Mutating a nanobody against an anti-sigma factor antagonist

The target is an anti-sigma factor antagonist from Actinomycetes.

Target sequence: MELSLSTYDSGDHTVLEVGGEVDVYTAPRLREKLVELVEQGSRHVVVDLSRVEFLDSTGLGVLVGALKRLRAVNGTFGLVCSHERLLKIFRITALDRVFSLYDSVAAATAADGDPKAPGSYGTDADPKAPKA

Starting nanobody, numbered sequentially along the chain: QVQLQESGGGLVQAGGSLRVSCAASGRTFGIISMAWFRQAPGKEREFLAAMGIFGFTDYGDSVRGRFTISRDYAKNSVDLQLDGLRPEDTAVYYCAAVRVRPGQSLLDVEEYWGQGTQVTVSS

Structure prediction before any mutation:
């Protein structure tokens, strides 16, 4: 399956829905889209990975680059992820402590949800622990 | 197949230090992260530290500031320096690795665990 990208706004968040395959051939399109959102002024970005069918290390590198880009402009970057295998990878690589992981877009965009408890999905059992 | 071998465990007095090492052998091409966990009798396995290929490191809250993960290029190992040890740090310490071949999806990765090394901290 090819890469599909669509965006919409939810309050002050920009949600990027990603579907299909993120690999060396499609990752440049994902990177370009994420760069574009920040250049156009998005500061609170949520990437929804729920429909991703394939994600390689190139695609993961694009997501890390986007996180760094959002941090550089004092923004936020969250991931919606329901894949148990991918969540295990985030846990073992410690990326679940770097990315803000959510089980739904509603959780990722909530003003009073758990946006101040990044990594609450994963190995942490205490979601109210302060951020490092 | 990847084999992980932990070493460096032992008995140490409270306040002391140990260095545990994790050497990976076999088909190690494609390892994207290595991590340390521990498990004490009757407790769940606890995350301690991780080092990934993107330059990120992180630590569990109970050990932040006391433990340091590093790569030893001379020994080709990923090490965990354990400082300020307390009796509650007594556990079997495990190394884990995640391997992804080029072109392989992260949804289908290989994970590997070592057999563990015992750390015992006496009061």
């Amino acid at each position: 399956m090819e890469l599909s990208l669509s965006t919409y706004d939810s309050g002050d968040h920009t949600v990027l829905e990603v579907g299909g395959e993120v690999d060396v051939y499609t990752a440049p399109r994902l990177r370009e889209k994420l760069v574009e959102l920040v250049e156009q002024g998005s500061r609170h970005v949520v990437v929804d990975l729920s429909r991703v069918e394939f994600l390689d290390s190139t695609g993961l590198g694009v997501l890390v680059g986007a996180l760094k880009r959002l941090r550089a402009v004092n923004g936020t970057f969250g991931l919606v992820c329901s894949h148990e295998r991918l969540l295990k990878i985030f846990r073992i690589t410690a990326l679940d402590r770097v990315f803000s992981l959510y089980d739904s877009v509603a959780a990722a965009t909530a003003a009073d949800g758990d946006p101040k408890a990044p990594g609450s999905y994963g190995t942490d059992a205490d979601p109210k622990a302060p951020k490092a | 197949q990847v084999q992980l071998q932990e070493s460096g465990g032992g008995l140490v007095q409270a306040g002391g230090s140990l260095r545990v090492s994790c050497a990976a052998s076999g088909r190690t091409f494609g390892i994207i992260s290595m991590a340390w966990f521990r498990q004490a009798p009757g407790k769940e396995r606890e995350f301690l530290a991780a080092m990934g290929i993107f330059g990120f490191t992180d630590y569990g809250d109970s050990v932040r500031g006391r433990f340091t993960i590093s790569r030893d290029y001379a020994k080709n190992s990923v090490d965990l320096q354990l400082d300020g040890l307390r009796p509650e740090d007594t556990a079997v310490y495990y190394c884990a690795a995640v391997r992804v071949r080029p072109g392989q999806s992260l949804l289908d990765v290989e994970e590997y665990w070592g057999q563990g090394t015992q750390v015992t901290v006496s009061s």

All structures, and every verdict on whether a mutation helps or harms binding, come from computation rather than measurement.

The first step combines S33L, F54S, L107Y and E111I, and is predicted to bind worse. No reliable complex emerges, so only the old contacts are known. Binder S33 lay against target T93, binder F54 covered L60, G61 and V64, L107 sat among E53, H83 and L86, and E111 formed a salt bridge with K88. Any of these could be responsible. The starting design remains the template.

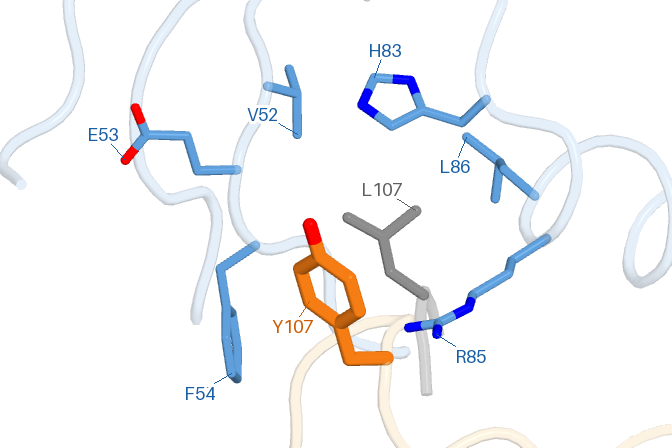
L107Y, overlaid on the earlier pose near target E53, H83 and L86, with the old side chain gray, the new one orange and target residues blue. Throughout, dashed lines are the polar contacts of just the one model drawn; some don't hold up in repeat predictions, and the text doesn't count them.

S33G with A35L, both in CDR1, is predicted to improve binding and becomes the template. Glycine gives up the serine's contact with target T93 and only grazes I92, while the leucine reaches K128. The nanobody shifts, bringing its framework F37 against the target's C-terminal tail and loosening some CDR3 contacts. Removing a side chain at 33 may let it settle differently, though the two effects cannot be separated.

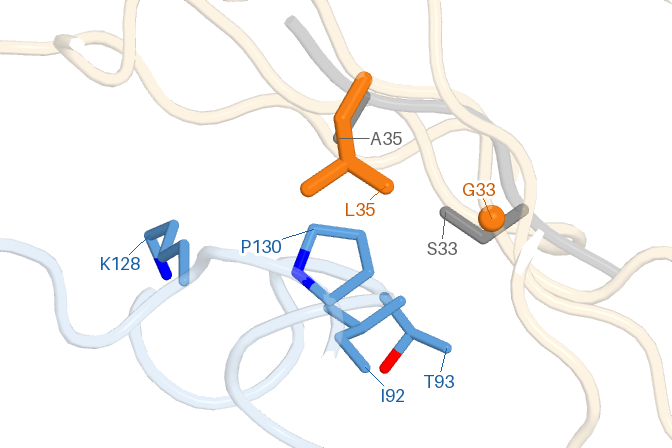
A35L and S33G with target I92, T93, K128 and P130.

With I53L and R99F, predicted binding is weaker, and the template stays. In CDR2, L53 meets target S57 more fully than isoleucine did, while CDR3 position 99 has no lasting contact either way. Some contacts with the target's tail disappear, but the mutated sites offer no clear explanation.

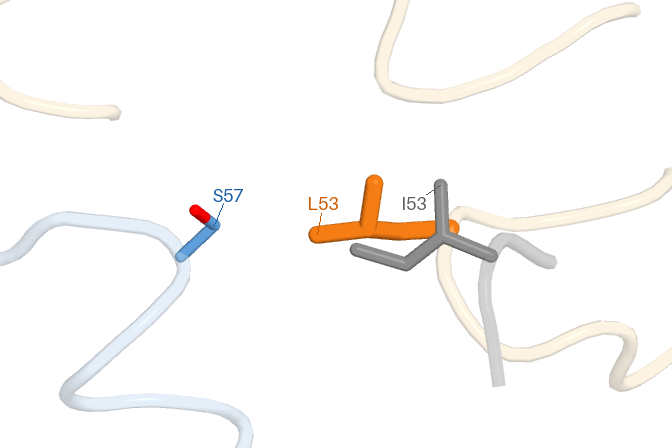
I53L beside target S57.

D58S and Q104K together are expected to enhance affinity, and both are carried forward. In CDR2, D58 formed salt bridges with target R97 and K128, but also sat close to the negative D96. Serine keeps the packing against R97 without that repulsion, which may outweigh the lost bridges. CDR3 position 104 only brushes target F54 and D56 before and after.

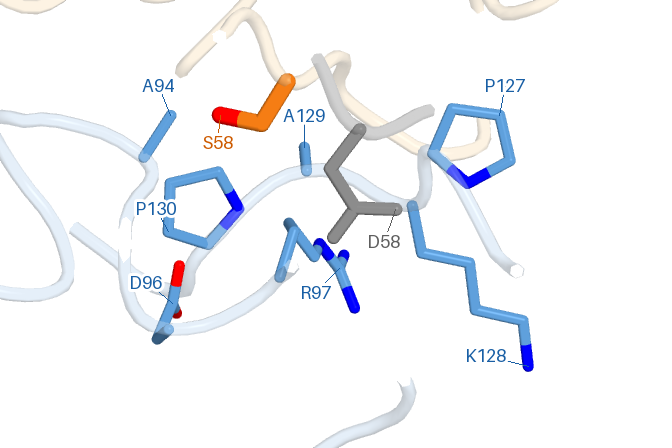
D58S among target D96, R97 and K128.

The next step, G33F, F54L, K104T and L107V, is predicted to bind much worse and is dropped. It yields no trustworthy pose. Plausibly a ring does not fit where G33 approached target I92, or the smaller residues cannot replace binder F54 on the patch around L60 and L107 against R85 and L86.

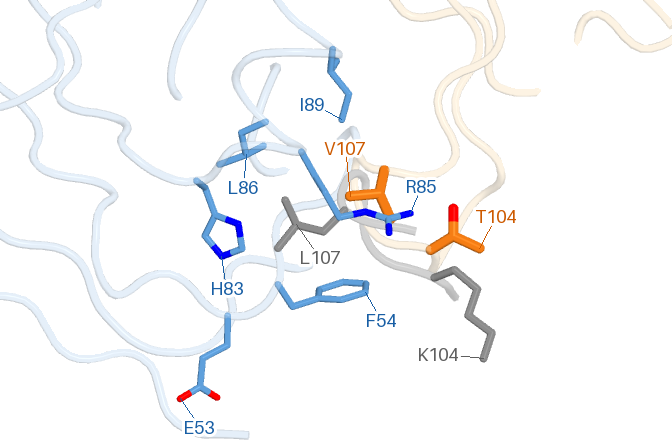
L107V and K104T with target F54, R85 and L86.

A50R with S58W, both in CDR2, is predicted to impair binding severely, so neither is kept. The new contacts look attractive: R50 lies along target R91 and I92, hydrogen bonds to the R91 backbone and pairs with D96, while W58 rests on R97 as serine did. They do not explain the result, although fitting in such large side chains may carry a cost.

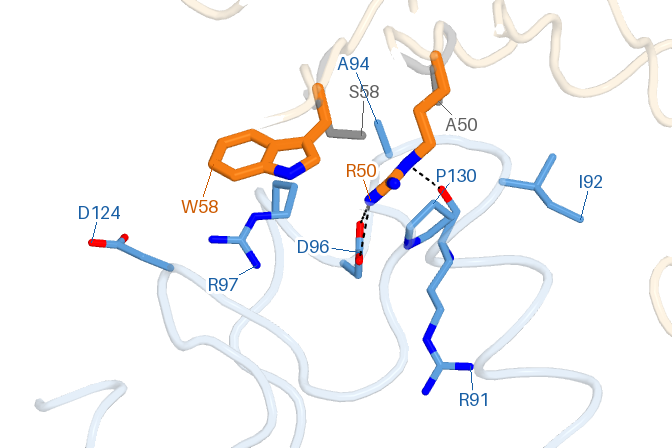
A50R and S58W near target R91, I92, D96 and R97.

Predicted binding is also far weaker with I31G and G33S in CDR1, and the template stands. The complex cannot be placed with confidence. I31 had no persistent target contact, so glycine there might act by loosening the loop, while serine restores a side chain close to target I92.

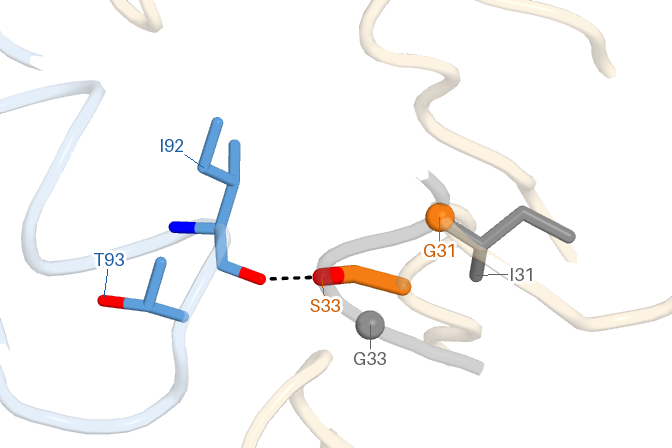
G33S and I31G with target I92 and T93.

I53L returns with S58N, and the pair is expected to reduce affinity. L53 only skims target S57, whereas N58 adds contact with A94 and a hydrogen bond to R97. The extra bond does not bring a net gain, and the contacts leave the loss unexplained. Both mutations are discarded.

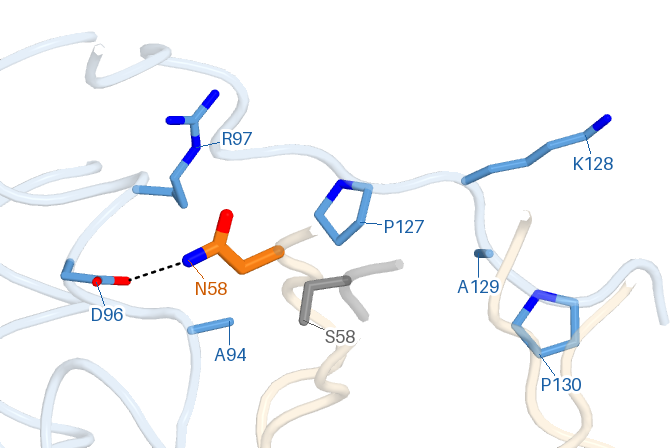
S58N near target A94, D96 and R97.

V98I and G103E, in CDR3, are predicted to bind much worse and are set aside. Binder residue 98 still leans on target I92, and 103 still only grazes target F54. With contacts so similar, the cause may lie within the loop, which could need the glycine's flexibility or the valine's compactness.

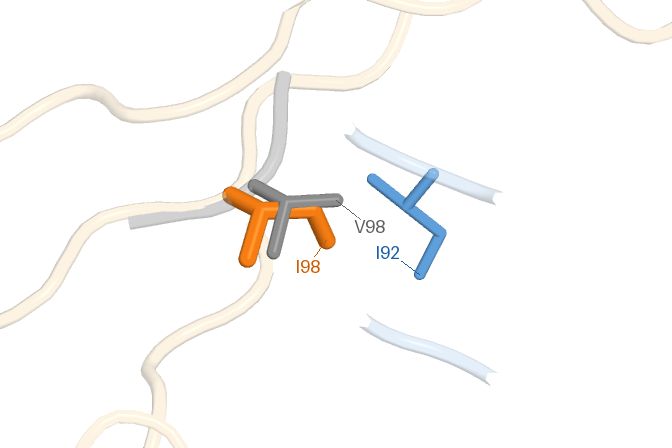
V98I against target I92.

G52L with F54R in CDR2 is predicted to impair binding heavily, leaving the template unchanged. Leucine reaches target V98, and arginine hydrogen bonds to the G61 backbone but loses the phenylalanine's contacts with L60 and L95. The nanobody moves, and its F56 leaves A94 and L95. A charged group probably suits this nonpolar patch poorly, though the added bulk at 52 could also drive the shift.

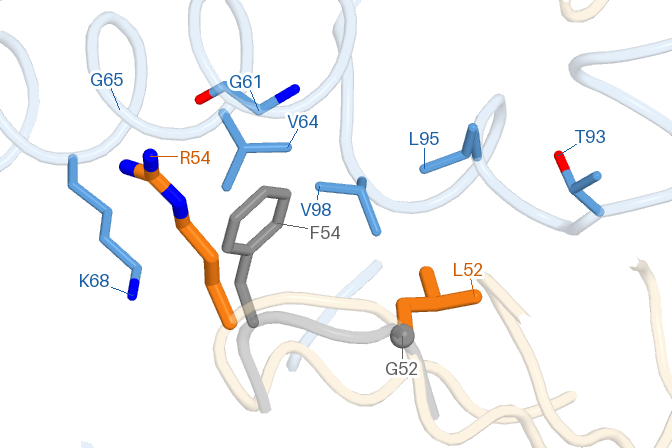
F54R and G52L near target G61, V64, K68 and V98, with the old binder overlaid on the new pose.

For V98W and L107R in CDR3, predicted binding is far weaker, and neither is retained. Tryptophan spreads from target I92 onto K88 and I89. Arginine hydrogen bonds to H83 and the V52 backbone, but abandons L86, and the pose shifts. Polar contacts may be a poor substitute for leucine against leucine, or the tryptophan may be too large.

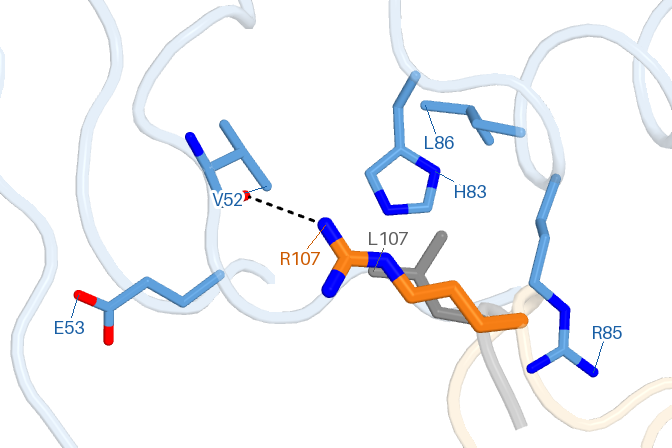
L107R among target V52, H83, R85 and L86.

G52P, F54S, S58K and L107P are expected to reduce affinity sharply and are rejected. No dependable pose forms, and there are several suspects. Proline constrains two loops, including the stretch whose backbone bonded to target R85, serine removes the ring from the nonpolar patch, and lysine puts a positive charge where S58 met R97.

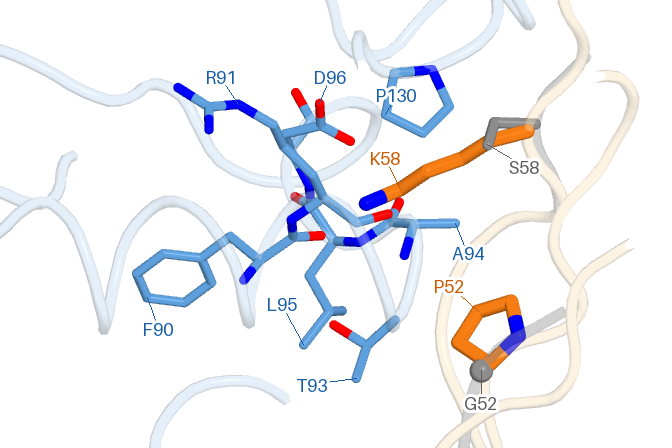
S58K and G52P, overlaid on the earlier pose near target R91, T93 and D96.

S105L with L106V in CDR3 is predicted to bind much worse, so the template holds. S105 lay against target F54 and hydrogen bonded to the L55 backbone, while L106 paired backbone to backbone with L55 and nestled among L55, D56, L60 and I89. The nanobody shifts, both bonds vanish, and the replacements make only glancing contact. This segment appears to be an anchor.

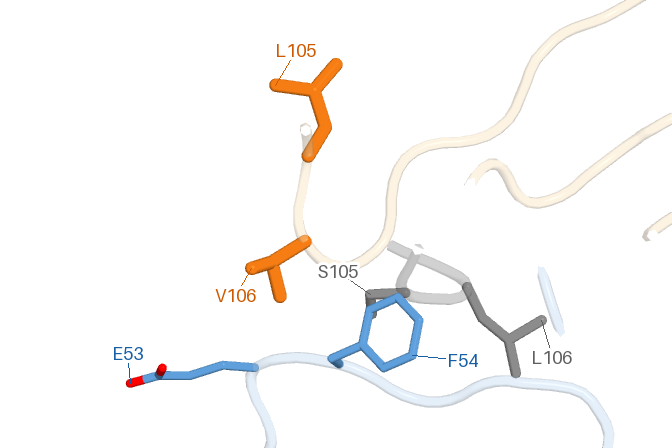
L106V and S105L beside target E53 and F54, with the old binder overlaid on the new pose.

L35A, V100L, K104Q and E111I are predicted to improve binding greatly and give the new template. Positions 35 and 104 return to their starting residues, with A35 still against target I92. L100 reaches S57, where valine had no stable contact. I111 trades the salt bridge with K88 for packing against K88, I89 and I92. As the pose shifts, binder F37 and A50 close on I92 and F47 moves from the tail to R91, while binder F54 leaves L60 and G61. Better burial of I92 is a likely reason, though no single mutation can be credited, and E111I was also in the weaker first variant.

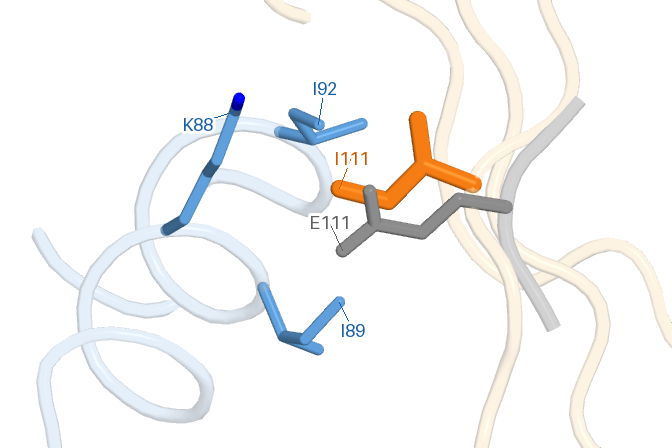
E111I against target K88, I89 and I92, with the old binder overlaid on the new pose.

With I32L, G33S, M34A and R99F, predicted binding is much weaker, and the set is dropped. In CDR1, residue 32 moves from target T93 to L60, S33 presses on T93 and L95, and A34 only just reaches T93. F99 stays clear of the target. The shifted nanobody loses its A35 and A50 contacts with I92, consistent with a side chain at 33 obstructing the close approach.

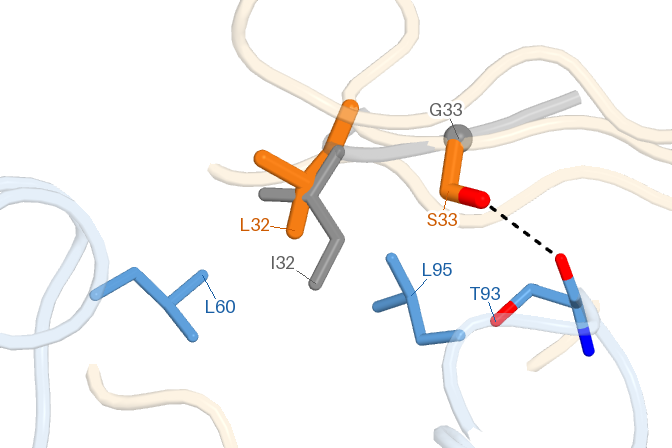
G33S and I32L near target L60, T93 and L95, with the old binder overlaid on the new pose.

S58N with L107G is predicted to impair binding severely and is not adopted. Asparagine exchanges packing on target R97 for a hydrogen bond to D96. Glycine loses the leucine's seat among V52, E53, H83 and L86, along with the backbone bond to R85. Emptying that site is the more obvious cost, but N58 may contribute.

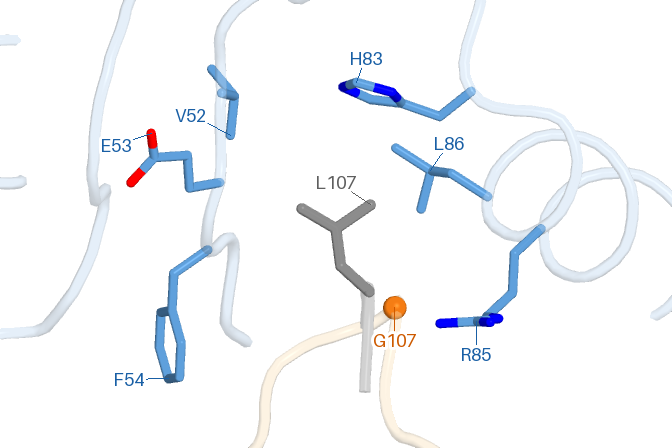
L107G among target V52, E53, H83, R85 and L86.

The best design overall is therefore the template from step fourteen, carrying S33G, D58S, V100L and E111I. It is predicted to bind far better than the start, with a confidently modelled interface.

Final sequence: QVQLQESGGGLVQAGGSLRVSCAASGRTFGIIGMAWFRQAPGKEREFLAAMGIFGFTSYGDSVRGRFTISRDYAKNSVDLQLDGLRPEDTAVYYCAAVRLRPGQSLLDVEIYWGQGTQVTVSS

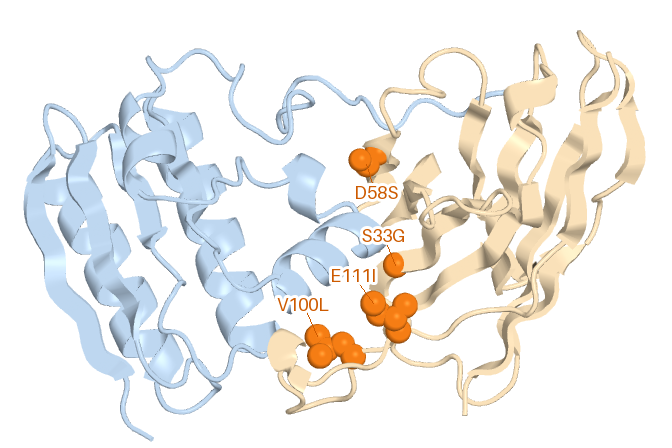
The final complex, with the target pale blue, the binder pale orange and side chains that differ from the start as orange spheres.

The predictions favor a binder that surrounds target I89 and I92 with nonpolar side chains: small A35 and A50, aromatic F37, and aliphatic V98, V109 and I111. They also favor a CDR3 anchor in which S105 and L106 hydrogen bond to the target's L55 backbone, leucines 106 and 107 cover L86, and the backbone at 107 and 109 bonds to R85, with L100 reaching S57 nearby. Target R97 is best met by binder F56, the T57 backbone and a small, neutral S58.

Since mutations always came in groups, the cautions are inferences. The predictions argue against a side chain at binder position 33, bulk at 50, 52 or 98, and replacing binder F54 or residues 105 to 107. They give little support to adding salt bridges or hydrogen bonds at the expense of close nonpolar fit.